The surface this nanobody covered was a face of β-sheet and an adjoining loop on bS6, a protein of the bacterial small ribosomal subunit. It mixed hydrophobic and aromatic side chains with charged ones.

The target sequence: MRKYEGMIIIDPKLEEEKIKEKIEDVKKIIEKKGKIEKIDEWGKRQLAYPIKKREEGYYLVIEFEADGSVIQDLRKHMDIGTDYLRYMFIRR

The starting nanobody: DVQLQASGGGSVQAGGSLRLSCVASQNISGFGYVGWYRQVPGSQRERVALIFSGLPAYAGSVEGRFTISRDNAKNSIYLQMNNLKPEDSAVYYCRAADEDDYWGQGTQVTVSS

Computed backbone of the complex, before any changes:
Amino acid sequence: MRKYEGMIIIDPKLEEEKIKEKIEDVKKIIEKKGKIEKIDEWGKRQLAYPIKKREEGYYLVIEFEADGSVIQDLRKHMDIGTDYLRYMFIRR
Amino acid sequence: DVQLQASGGGSVQAGGSLRLSCVASQNISGFGYVGWYRQVPGSQRERVALIFSGLPAYAGSVEGRFTISRDNAKNSIYLQMNNLKPEDSAVYYCRAADEDDYWGQGTQVTVSS
Repeated sequence: MRKYEGMIIIDPKLEEEKIKEKIEDVKKIIEKKGKIEKIDEWGKRQLAYPIKKREEGYYLVIEFEADGSVIQDLRKHMDIGTDYLRYMFIRR
Repeated sequence: DVQLQASGGGSVQAGGSLRLSCVASQNISGFGYVGWYRQVPGSQRERVALIFSGLPAYAGSVEGRFTISRDNAKNSIYLQMNNLKPEDSAVYYCRAADEDDYWGQGTQVTVSS
């Protein structure tokens, strides 16, 4: 188990309930083989440049412990479709 | 290794301004994350401002008062702090990260009422 920090931008045009669902999807993937330490929902913010024609993004930062297989599962999940605009994971 | 040198802290009266600087020893233009954090003794370090993939974001307590920026030509990260409050007093740390994670040594900000 290793400590990670995940930075995720969710599509701001999704309804609030759908955004919460996307956050829950990420949490469920982590909790299968890891532990969430902290979630910082920063909410909608103006983007410095458009991503997928969006000028805003819903910012989320998650601190968690997991093994590297969880990171691969998260990437696979977030690469499907268009609901996650951007993400990055930092190993601590 | 990348080394980050933070500076620009000091003492200021409430309502004043300070500009923090953080200079990297190497090119950091490819780092997808830069940020500023602060820590009060006895507390955990908290995120204040970040740029993630060129997209700035702020903690609610500083939004509208603080502005993060980066100048890739100077390998530098900045935090402009306006309308400072005593609650902003802390050691401020810069961070630059991608898959590698680097921190500055900190610079003290003290805001008196």

Every structure here was modelled, and every effect on binding was calculated rather than measured. Residues are numbered sequentially along each chain, not by an antibody scheme. All mutations were in the binder, and each mutant was built on and compared with the running best, initially the starting design.

## F52R

We began in CDR2 with F52R. The phenylalanine lay against five target residues: M7, I9, R86, Y87 and M88. The mutant was predicted to bind worse, and it could not be placed on the target reliably. A charged side chain was probably a poor substitute for a ring on this largely hydrophobic patch.

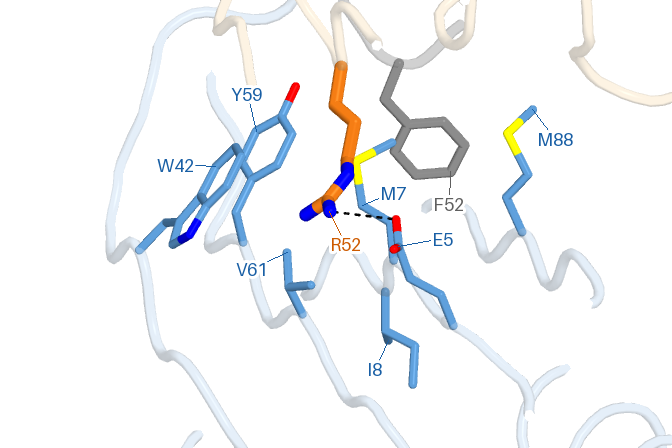
F52R near target M7, W42, V61 and M88, with the old side chain in gray, the new one in orange and target residues in blue. Here and below, any dashes link polar atoms that lie close in one sampled model; a bond that most other predictions lack is treated as absent in the text.

## L55I

Further along CDR2, L55I altered a leucine resting on the target's loop at L47, Y49 and I51. Predicted affinity was essentially unchanged. Isoleucine kept L47 and I51 but lost Y49, suggesting that leucine's exact shape mattered little. We kept the leucine.

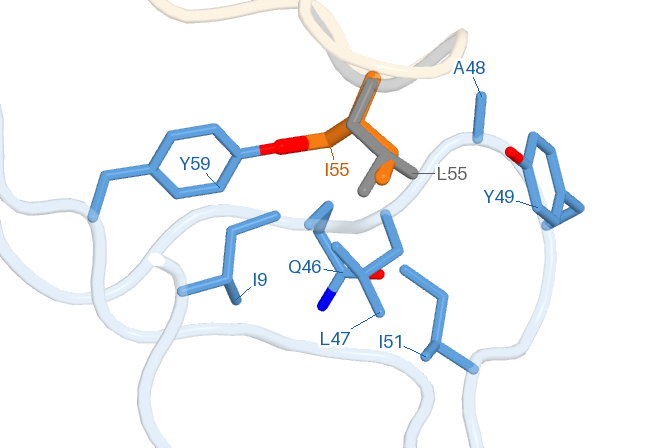
L55I beside target L47, Y49 and I51.

## Y33K

In CDR1, Y33K replaced a tyrosine that covered target M7, M88 and I90. The predicted effect was negative, and no trustworthy pose emerged. Two methionines and an isoleucine offer nothing to pair with a charge, so they likely suited the broad ring better than lysine.

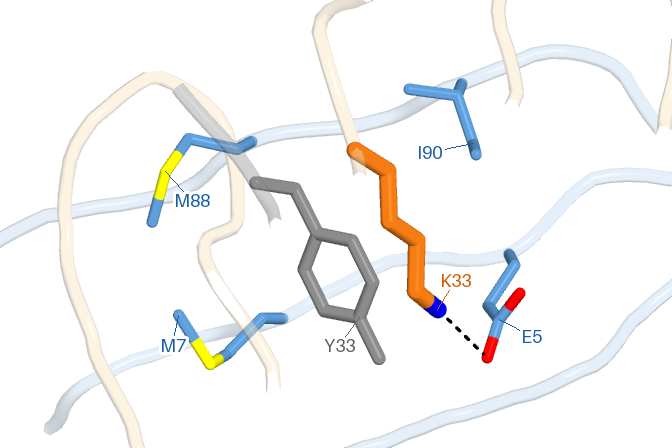
Y33K with target E5, M7, M88 and I90.

## G32R + D98N + D100R

Next came G32R in CDR1, with D98N and D100R in CDR3. G32 only grazed target M88, D98 brushed M88, F89 and I90, and D100 had no lasting contact. Together, the mutations were predicted to stabilize the complex, and this mutant became the running best.

R32 now leaned on target M88, and R100 on target R91 despite their like charges. N98 remained peripheral. The long arginines may have helped by covering more surface, but no single mutation could be credited.

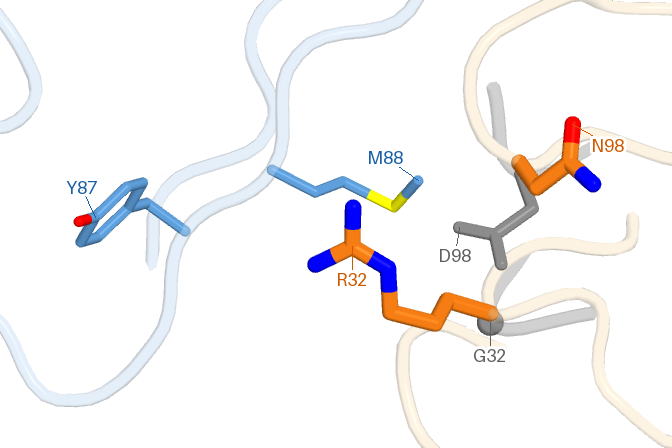
G32R and D98N near target Y87 and M88.

## R32Y

With R32Y, tyrosine replaced the new arginine lying on target M88. Predicted affinity decreased. Tyrosine still reached M88, but other contacts disappeared: the salt bridge from binder R47 to target D40, the backbone hydrogen bond from binder E99 to target R91, and binder D101's contact with target I90. A rigid ring may have been harder to accommodate than a flexible chain.

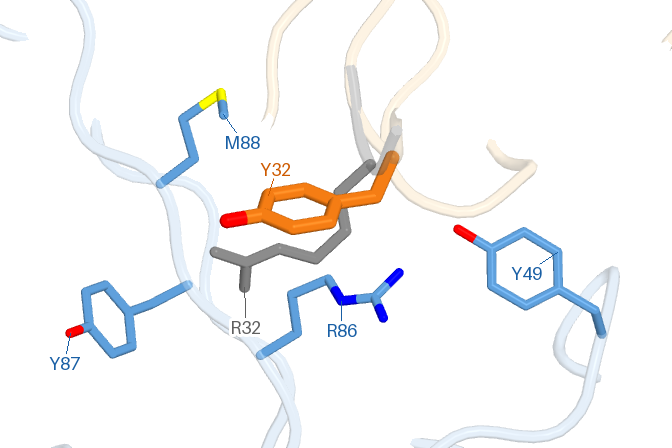
R32Y near target R86, Y87 and M88, with the old binder laid onto the new pose.

## F52Y

F52Y added a hydroxyl to the ring that touched target M7, I9 and R86 through M88. This mutant was predicted to bind worse. Tyrosine retained all five neighbors and even hydrogen-bonded to the backbone of target Y87 and M88, so the contacts did not explain the result. Perhaps burying the hydroxyl cost more than those bonds repaid.

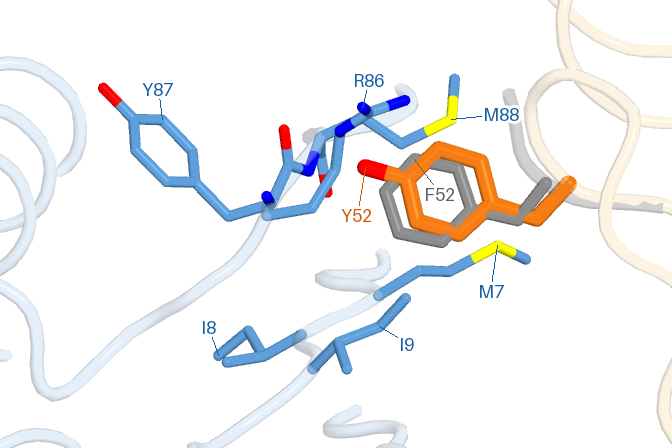
F52Y among target M7, I9, R86, Y87 and M88.

## R32V + R95V + R100D

Here three arginines were replaced at once. R32 had touched target M88 and R100 target R91, while R95, in CDR3, formed a salt bridge with target E5 and sat near the like-charged R92. The predicted effect was neutral, and the running best stayed.

The binder shifted, however. V32 met target R86, V95 skimmed I90, and D100 had no stable partner. Binder Y37 gained a hydrogen bond to target E5, and binder R45 a backbone hydrogen bond to target R92, while binder R47 left target W42 and V61. Gains and losses may have cancelled.

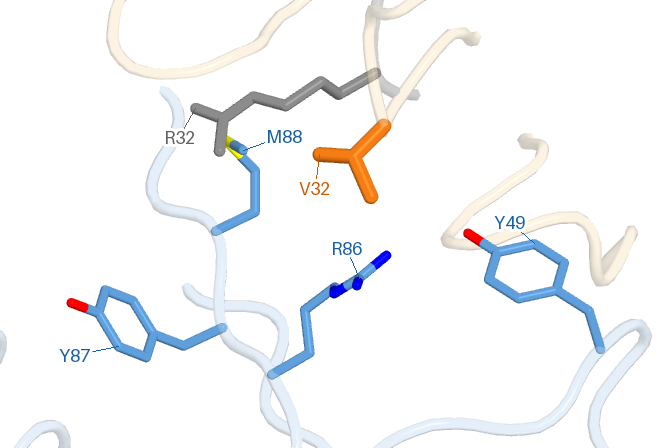
R32V near target Y49, R86, Y87 and M88.

## Y58L

Y58L changed a CDR2 residue whose backbone hydrogen-bonded to target R45. Predicted affinity held steady, and the mutation was not adopted. Leucine made the same bond, as one might expect of a contact that did not involve the side chain.

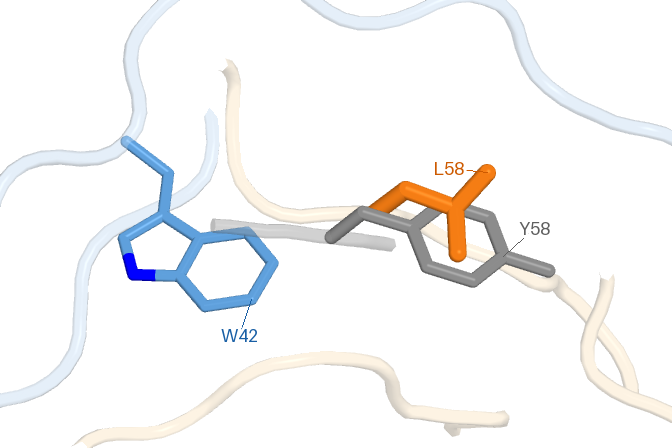
Y58L near target W42.

## P56A + Y58F + A97K

This mutant combined P56A and Y58F in CDR2 with A97K in CDR3. P56 had rested on target A48, Y58 supplied the backbone bond to target R45, and A97 touched target I90. It was predicted to bind far worse, and its placement was uncertain. Since position 58 had tolerated leucine, suspicion fell on losing proline's rigidity or putting a long, charged lysine against I90.

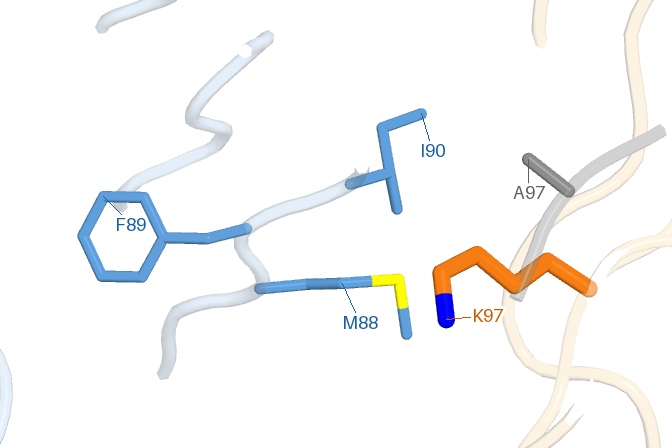
A97K beside target M88, F89 and I90.

## R32M + Y33I + L55D

We then came to R32M + Y33I + L55D. R32 had contacted target M88, Y33 both M7 and M88, and L55 the loop residues L47, Y49 and I51. Predicted affinity fell sharply, with no dependable pose to inspect. Removing the ring at 33 or placing a charge against the hydrophobic loop could have been responsible, but the effects could not be separated.

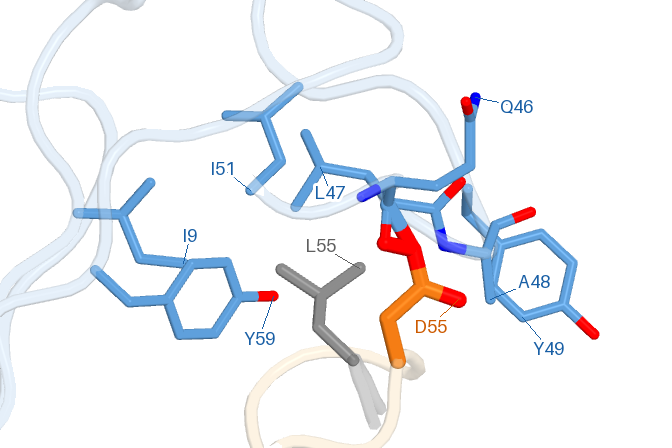
L55D beside target L47, A48, Y49 and I51.

## N98L

N98L put a hydrophobic side chain where asparagine had only brushed target M88, F89 and I90. The mutant was predicted to bind about as well, so asparagine stayed. Leucine's contacts were just as faint, suggesting that this position was too peripheral for hydrophobicity to pay.

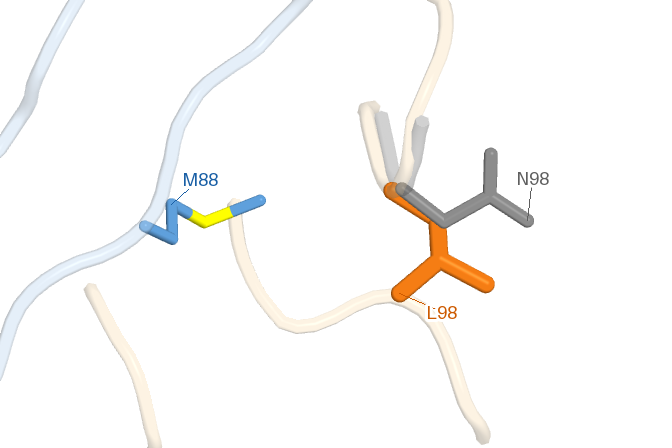
N98L near target M88.

## S53D

Back in CDR2, S53D changed a serine whose backbone hydrogen-bonded to target Y49. Predicted affinity increased greatly, giving us a new running best.

Aspartate kept that bond and added a salt bridge to target R86, while binder L55 gained contact with target A48. The likely explanation was charge complementarity: a short acidic side chain now met an arginine right beside the patch covered by binder F52.

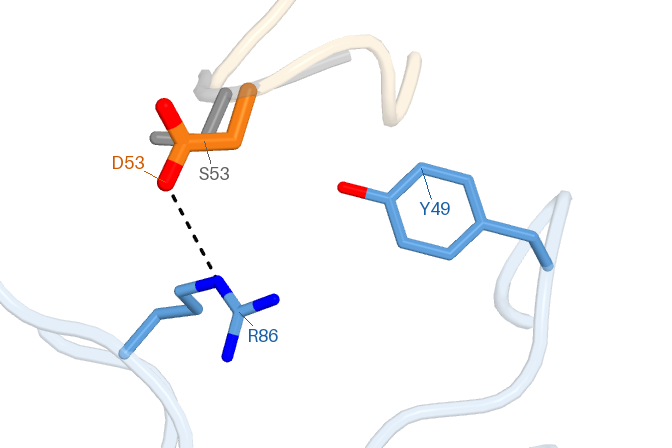
S53D with target Y49 and R86.

## Y33I + L50M + F52H

Y33I + L50M + F52H changed three residues facing the sheet. Y33 had covered target M7 and M88, L50 in CDR2 touched W42, and F52 had its five neighbors. The predicted effect was strongly negative.

M50 reached target M7, W42 and V61, but I33 touched only I90, and H52 kept only M7 and M88. Binder R32 also lost a hydrogen bond it had been making to the backbone of target Y87. Methionine's wider reach apparently could not compensate for replacing both large rings, though the individual costs were unknown.

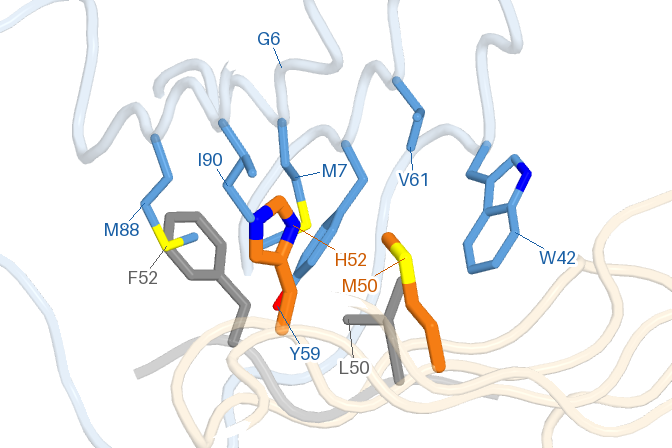
F52H and L50M near target M7, W42, V61 and M88.

## R32W

R32W replaced the arginine that lay on target M88 and hydrogen-bonded to the Y87 backbone. It was predicted to destabilize the complex severely. Tryptophan touched M88 and I90 but did not make the hydrogen bond. Binder A59 lost target W42, and, as with R32Y, binder E99 lost its backbone bond to target R91. Both results suggested that a bulky ring here unsettled other parts of the interface.

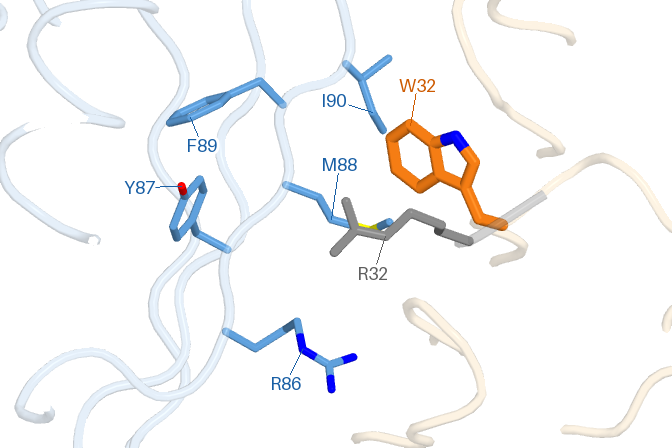
R32W beside target Y87, M88 and I90.

## P56G + R95W + A97S

In P56G + R95W + A97S, the original residues had touched target A48, bridged to E5 and rested on I90, respectively. This mutant was predicted to bind much worse.

Neither G56 nor S97 held a contact, and W95 lay on target M88 and I90 with no salt bridge. The pose shifted, taking binder R32 away from target Y87 and M88 and close to the like-charged R86. Tryptophan's bulk or the loss of the two small contacts may have driven the move.

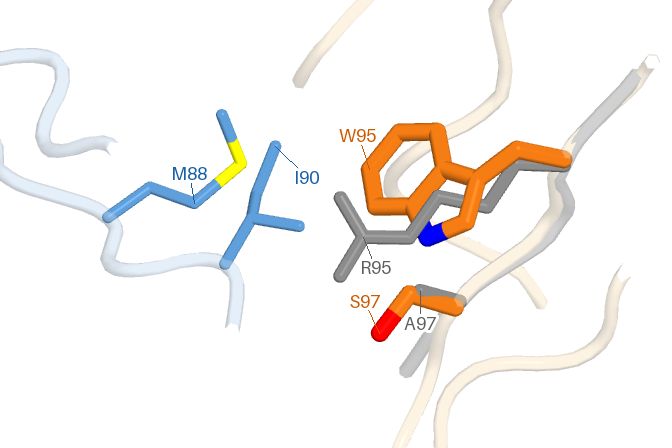
R95W and A97S near target M88 and I90, with the old binder laid onto the new pose.

## F52M + P56K + N98S

F52M + P56K + N98S altered the ring with five target neighbors, the proline on target A48, and the asparagine at the fringe of M88 through I90. Predicted affinity dropped steeply.

M52 kept target M7, I9 and M88 but lost R86 and Y87. K56 merely grazed target Q46, A48 and Y59, and S98 stayed marginal. Given the earlier tolerance at 98, poorer packing at 52 or 56 seemed the likelier cause.

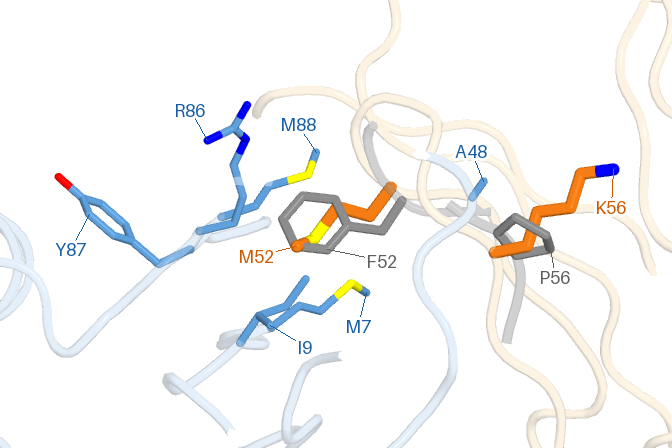
F52M and P56K near target M7, I9, A48 and R86 through M88.

## L55N

L55N put a polar amide in place of the leucine, which by now touched target L47, A48, Y49 and I51. The mutant was predicted to bind better and became the running best.

Asparagine still lay against L47 and Y49, and it hydrogen-bonded to the backbone of A48 and Y49, although binder D53 lost its own backbone bond to Y49. The loop's side chains were hydrophobic, but its backbone offered polar partners. A neutral amide could probably exploit these in a way that leucine and isoleucine could not.

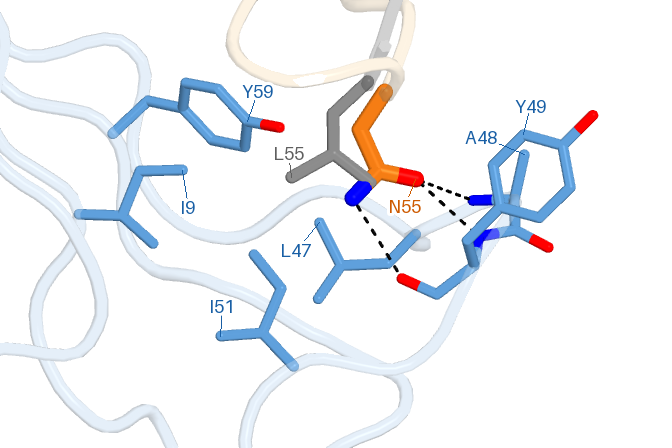
L55N against target L47, A48, Y49 and I51.

## R95V

R95V, this time alone, removed the arginine that formed a salt bridge with target E5. The predicted effect was negative. Valine made no lasting contact, and although binder Y37 picked up a hydrogen bond to E5, binder R100 left target R91. The salt bridge was probably worth keeping. In the earlier triple mutant, the other mutations or the shifted pose may have masked its loss.

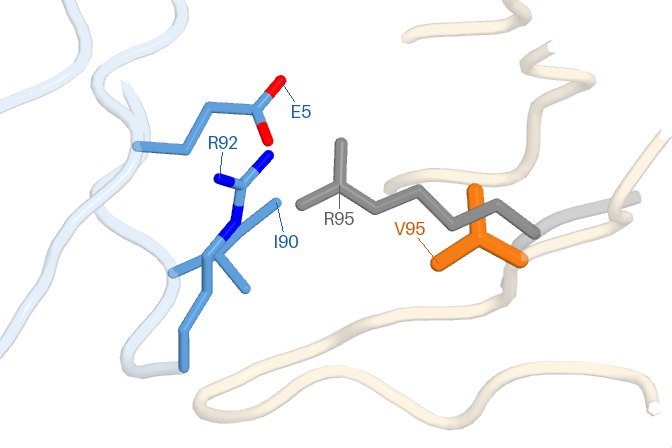
R95V with target E5, I90 and R92.

## The design and its target

The best design overall carried G32R + S53D + L55N + D98N + D100R. It was predicted to bind far better than the start, with a confidently modelled interface.

Its sequence: DVQLQASGGGSVQAGGSLRLSCVASQNISGFRYVGWYRQVPGSQRERVALIFDGNPAYAGSVEGRFTISRDNAKNSIYLQMNNLKPEDSAVYYCRAANERDYWGQGTQVTVSS

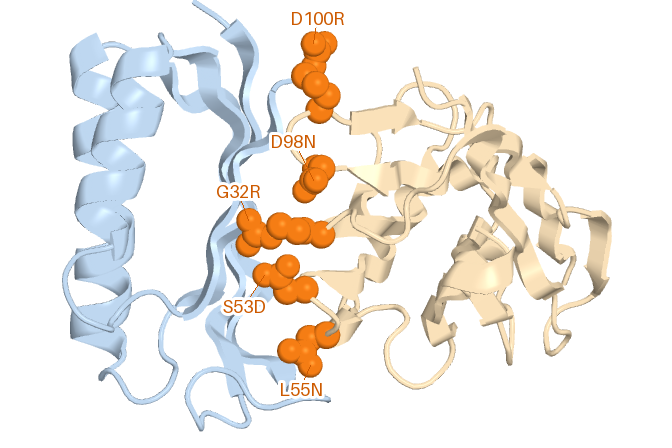
The final complex, with the target in pale blue, the binder in pale orange and the side chains that differ from the start as orange spheres.

So what did this target want? The predictions favored aromatic cover for the patch around target M7 and M88, supplied by binder Y33 and F52. Around it, they favored matched charges: binder D53 against target R86, and binder R95 against target E5. Binder R47 also bridged to target E5 and D40, and binder L50, A57 and A59 covered target W42, though none was mutated alone.

At the target's loop, the predictions preferred asparagine at binder position 55, bonding to the backbone of A48 and Y49. Flexible arginine suited position 32, while positions 58 and 98 tolerated substitution.

They disfavored aromatic rings at 32, positive charge at 33 or 52, even an added hydroxyl at 52, and simply removing the salt bridge at 95. Binder P56 and A97 also looked safest left in place, although the evidence there came only from combined mutations.